User: The target is a PqqD family peptide modification chaperone from a Candidatus Aenigmatarchaeota archaeon, and the binder is a nanobody, numbered sequentially.

Target: MLENKKPLLAKNLKIIEYVGILYATFDGERIWEIDRGTYAVMRMCDGKKTVKEIAKEIAEKIDSTVEDVLPTLERILTDLEKHKFITFL

Starting nanobody: EVQLVESGGGLVQPGGSLRLSCTASGMDITTSQVGWYRQAPGNQRELAATILRDGSLYYADSVKGRFTISRDKNTVYLQMNSLKPEDTAVYYCHLIARLSRYEHELYWGQGTQVTVSS

What is the site like?

Advisor: It consists of strands and loops bearing aromatic Y18, Y23 and W32, aliphatic V19 and I31, and charged E29, R30 and E33. The nanobody's CDR3 pairs with the backbone there, while CDR2 covers V19. All structures and binding effects here are computed, not measured.

User: In CDR3, Y102 rests on target W32 and L106 on Y18. Is predicted binding gained or reduced with Y102F and L106F?

Advisor: Greatly reduced. The variant has no reliable placement, so neither the lost hydroxyl nor the added ring can be singled out.

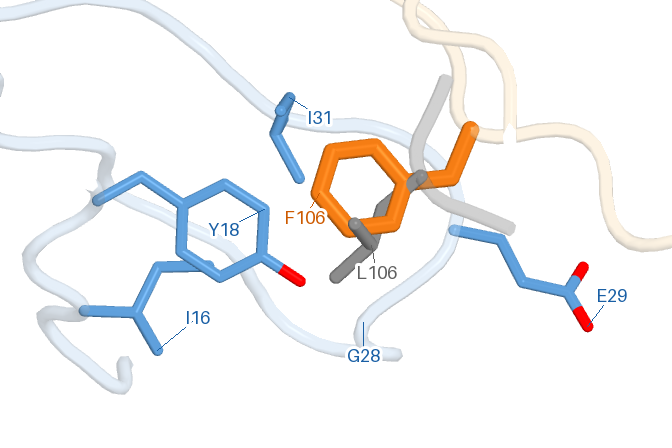
L106F near target Y18, E29 and I31, with the old side chain gray, the new orange and target residues blue. Here and below, any dashes link polar atoms that lie close in one sampled model; only those that persist from model to model count as bonds in the text.

User: CDR3's I96 sits against target Y18, Y23 and I31. Does I96F, with Y102W, improve complementarity?

Advisor: No, predicted binding worsens greatly. F96 keeps those neighbors, but W102 touches E33 instead of W32, and binder H104 loses its hydrogen bond to E33. The larger rings may displace the loop.

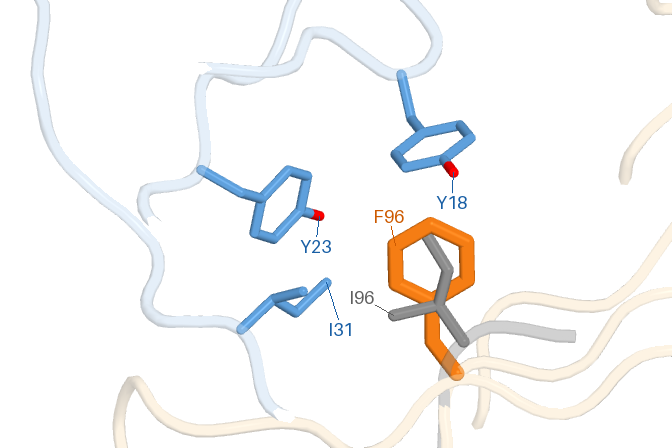
I96F near target Y18, Y23 and I31.

User: CDR3's L99 touches target R30, while E103 and E105 form salt bridges with it. Do L99W, E103L and E105T improve or worsen binding?

Advisor: They worsen it sharply in the prediction, leaving no dependable pose. Removing both of R30's acidic partners is a plausible cause.

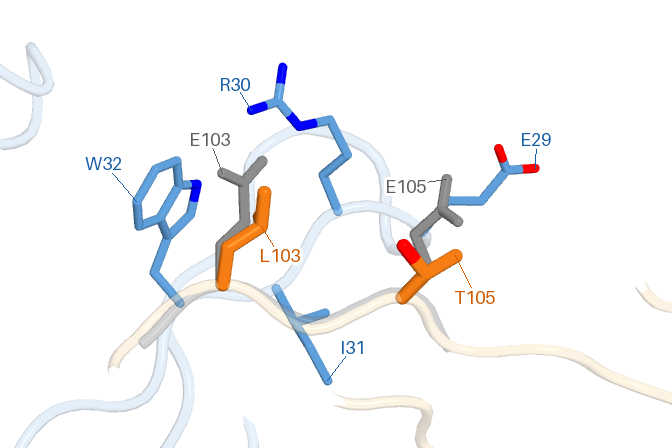
E103L and E105T near target R30 and W32.

User: Is combining I96F, E105G and L106F neutral? The original residues contact the target's Y18 patch and R30.

Advisor: No, it is predicted to be very detrimental, with no trustworthy placement. Crowding near Y18 or glycine's flexibility could contribute.

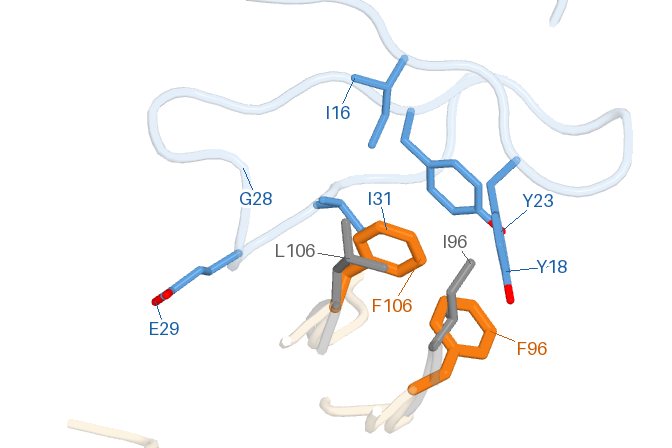
L106F and I96F near target Y18, Y23 and I31.

User: CDR1's Q33 grazes target Y18, V19 and I21, CDR2's R53 pairs with E33, and E103 touches R30 and W32. Give a verdict on Q33W, R53H and E103I: tighter, looser or the same?

Advisor: Much looser, as modelled, and the pose is uncertain. Giving up two salt bridges may matter, as may tryptophan's bulk.

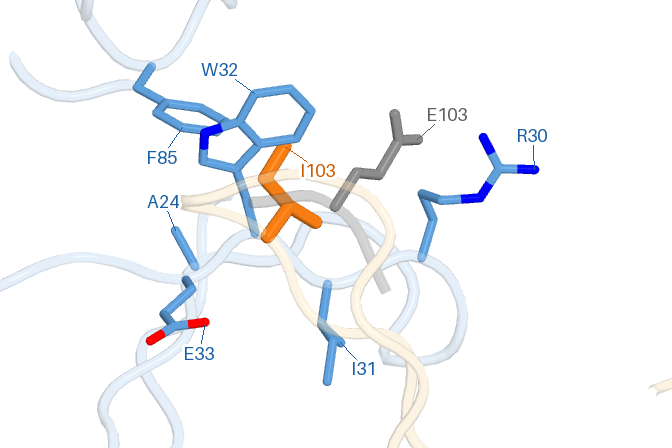
E103I overlaid on the earlier pose, near target R30 and W32.

User: If we introduce I96L alone, against target Y18, Y23 and I31, should we expect improvement?

Advisor: No, expect a steep decline, without a credible pose. Leucine matches isoleucine in size, so shape or beta-branching probably matters here.

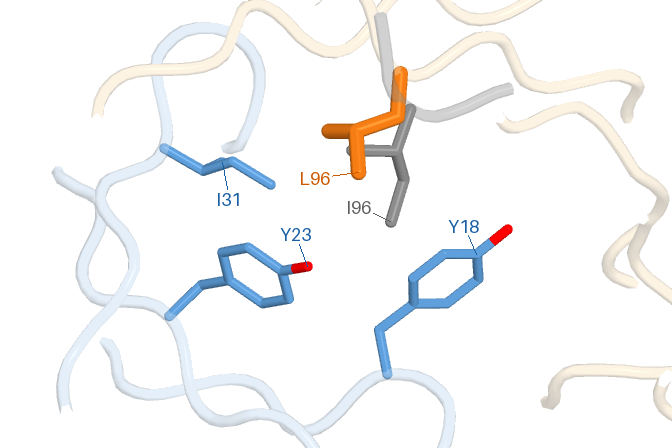
I96L near target Y18, Y23 and I31.

User: CDR2's L52 touches target V19, L99 touches R30, and L106 touches Y18. Is binding gained or reduced with L52Y, L99Y and L106H?

Advisor: Predicted binding is greatly reduced. Three rings replace leucines, but with no reliable pose the cause stays open.

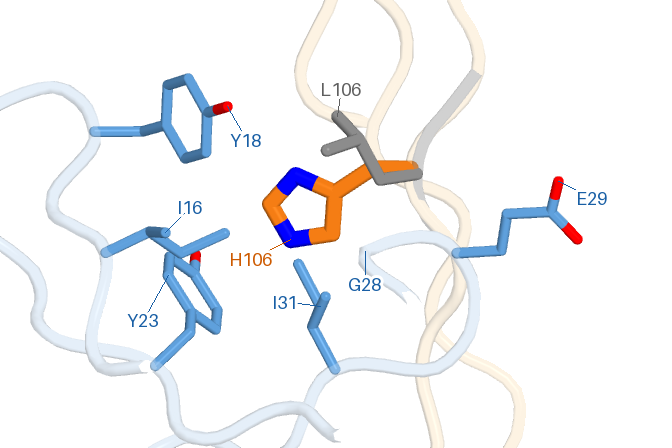
L106H overlaid on the earlier pose, near target Y18 and E29.

User: I96 and L106 both touch target Y18. Do I96V and L106Q improve complementarity?

Advisor: Yes, predicted binding improves, making this the best design so far. V96 only brushes Y23 and I31, and binder Y37 loses contact with Y18. However, Q106 hydrogen-bonds to Y18 and the G28 backbone and lies against E29 and I31. Its amide may satisfy polar groups that leucine cannot, though neither mutation is isolated.

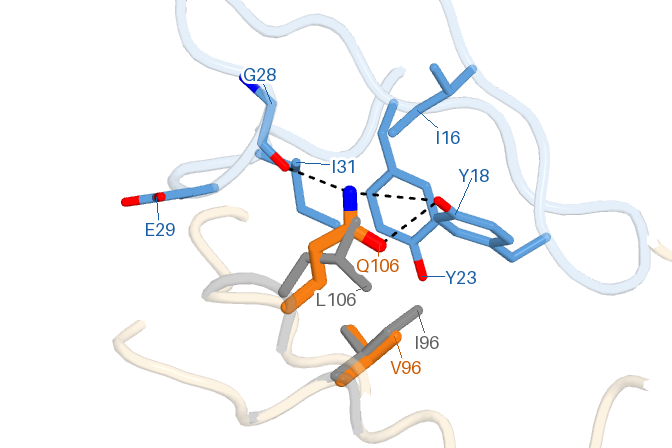
L106Q and I96V near target Y18, Y23, G28 and I31.

User: In that design, Y102 holds only a backbone hydrogen bond to target E33. Does Y102R improve or worsen binding?

Advisor: It improves predicted binding and is carried forward. R102 keeps that bond and forms a salt bridge with target D79, suggesting that a long, positive side chain suits this edge.

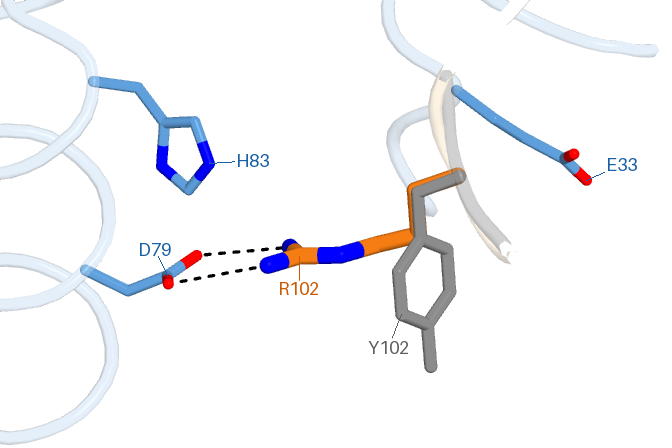
Y102R near target E33, D79 and H83.

User: CDR3's H104 lies against target Y23 and I31 and hydrogen-bonds to E33. Is H104Y neutral?

Advisor: Yes, about neutral in the prediction, so it isn't kept. Tyrosine preserves those contacts, and binder R53 gains a hydrogen bond to Y23, but E105 loses its salt bridge with R30. These changes may cancel.

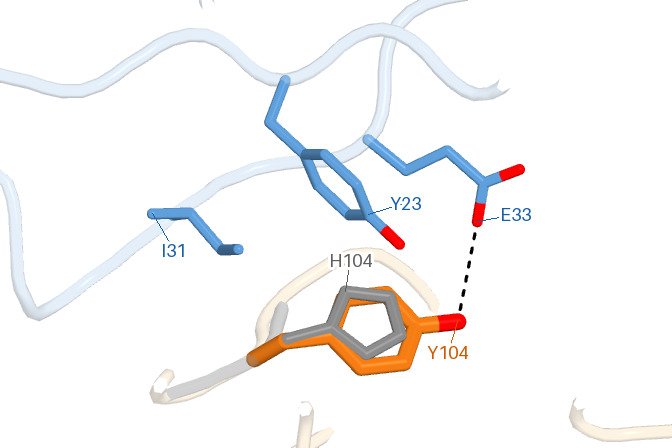
H104Y near target Y23, I31 and E33.

User: CDR3's S100 has no lasting target contact, and E105 pairs with R30. What is the verdict on S100G, H104Y and E105Y together?

Advisor: Tighter, as modelled, and this becomes the best design so far. Y105 lies against target E29 and R30 and hydrogen-bonds to E29, while R53 again bonds to Y23. G100 makes no lasting contact. Since H104Y alone is neutral, the gain probably involves Y105's broader contact or glycine's backbone freedom.

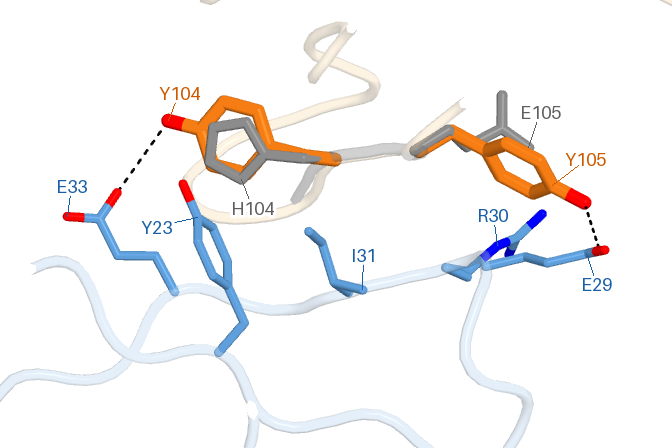
H104Y and E105Y near target Y23, E29, R30 and E33.

User: With Y105 against target E29 and R30, should we expect Y105R to help?

Advisor: No, expect no meaningful change, so tyrosine stays. Arginine forms a salt bridge with E29, which may just offset the ring's lost packing.

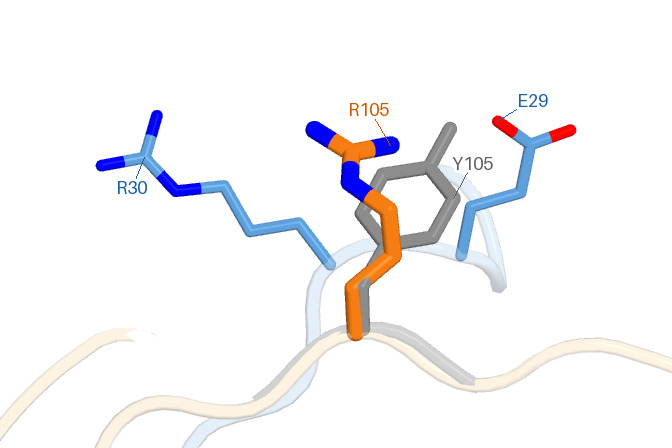
Y105R near target E29 and R30.

User: L52 touches target V19, and R53 bonds to Y23 and E33. Is binding gained or reduced with L52M and R53K?

Advisor: Neither; predicted binding is about unchanged, and they aren't kept. M52 still covers V19, and K53 retains the E33 salt bridge without the Y23 bond. Hydrophobic contact and positive charge seem sufficient here.

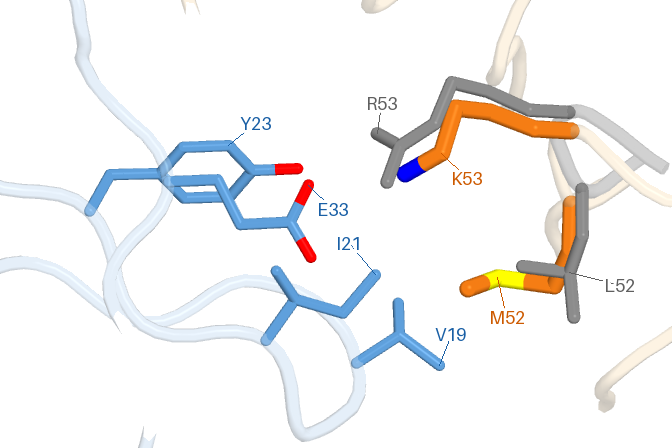
R53K and L52M near target V19, Y23 and E33.

User: CDR2's T50 touches target V19, and E103 meets R30 and W32. Do T50F and E103V improve complementarity?

Advisor: No, predicted binding worsens greatly, with no dependable pose. Every variant making E103 hydrophobic fares badly, suggesting its salt bridge matters, though each carries other mutations. Here F50 could also crowd V19.

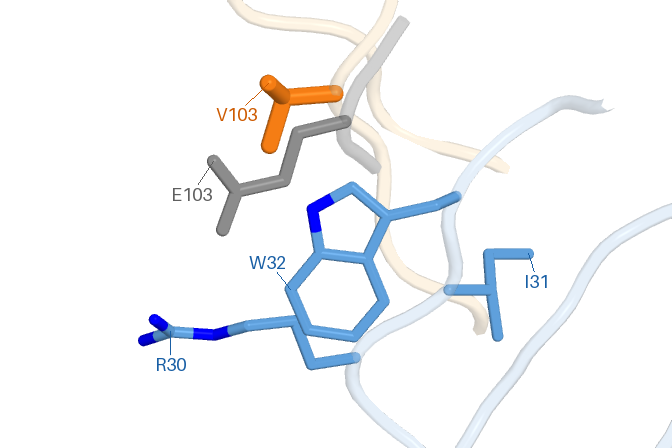
E103V overlaid on the earlier pose, near target R30 and W32.

User: Q106 hydrogen-bonds to target Y18 and the G28 backbone. Does Q106D improve or worsen binding?

Advisor: It greatly worsens predicted binding. D106 keeps the Y18 bond but loses the one to G28, and binder T50 loses contact with V19. Aspartate is shorter, lacks the amide's hydrogen-bond donor and brings negative charge beside E29, any of which could hurt.

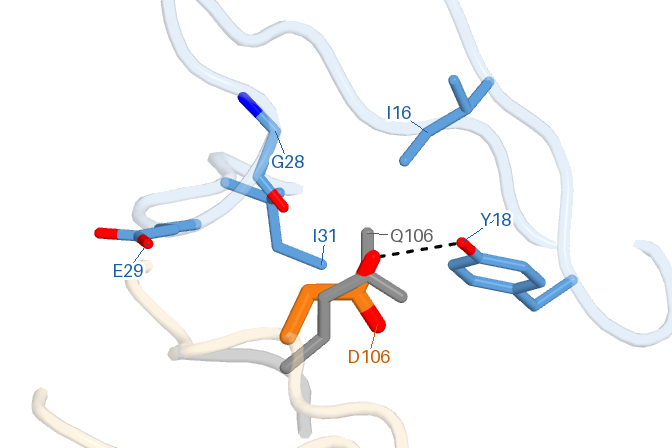
Q106D near target Y18, G28 and E29.

User: T50 touches target V19, and Y105 touches E29 and R30. Is T50I with Y105R neutral?

Advisor: Yes, predicted binding is about the same, so neither is kept. I50 still touches V19, and R105 pairs with E29. As Y105R alone is neutral, isoleucine also seems tolerated, perhaps because it is beta-branched like threonine.

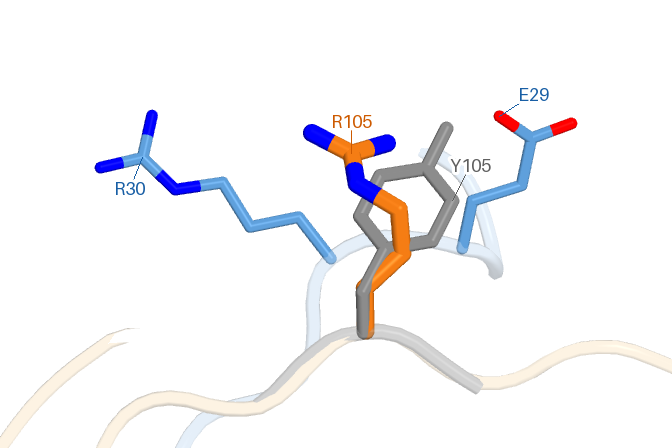
Y105R near target E29 and R30.

User: Which design is best overall?

Advisor: The one carrying I96V, S100G, Y102R, H104Y, E105Y and L106Q, which is predicted to bind far better than the start, with a confidently modelled interface.

Final nanobody: EVQLVESGGGLVQPGGSLRLSCTASGMDITTSQVGWYRQAPGNQRELAATILRDGSLYYADSVKGRFTISRDKNTVYLQMNSLKPEDTAVYYCHLVARLGRREYYQYWGQGTQVTVSS

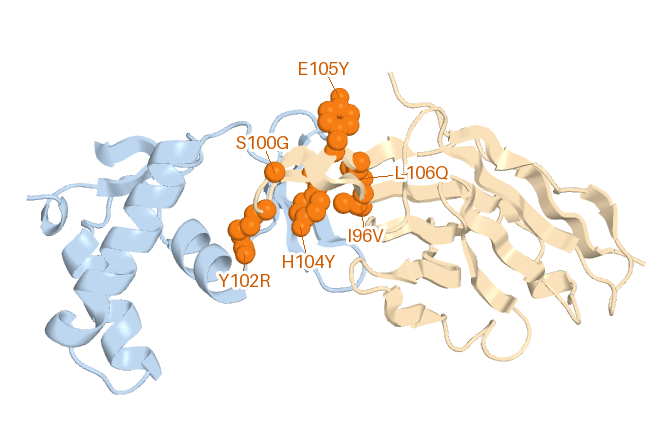
The final complex, with the target pale blue, the binder pale orange and side chains that differ from the start as orange spheres.

User: What does this target want from a binder?

Advisor: The predictions favor a CDR3 whose backbone at 102, 104 and 106 pairs with target E33, I31 and E29. They favor arginine at 102, although its D79 salt bridge is absent from the final model, and glutamate at 103 facing R30. Histidine or tyrosine suits 104, tyrosine or arginine suits 105, and glutamine at 106 reaches both Y18 and G28.

Elsewhere, they favor a small beta-branched residue at 96, a positive charge at 53 for E33, and moderately sized side chains at 50 and 52. These last two join binder L47 and Y58 around target V19, while binder H94 and W108 cover Y18.

The predictions argue clearly against leucine at 96 and aspartate at 106. Rings at either position and hydrophobic residues at 103 also look unfavorable, though that evidence comes only from combined mutations.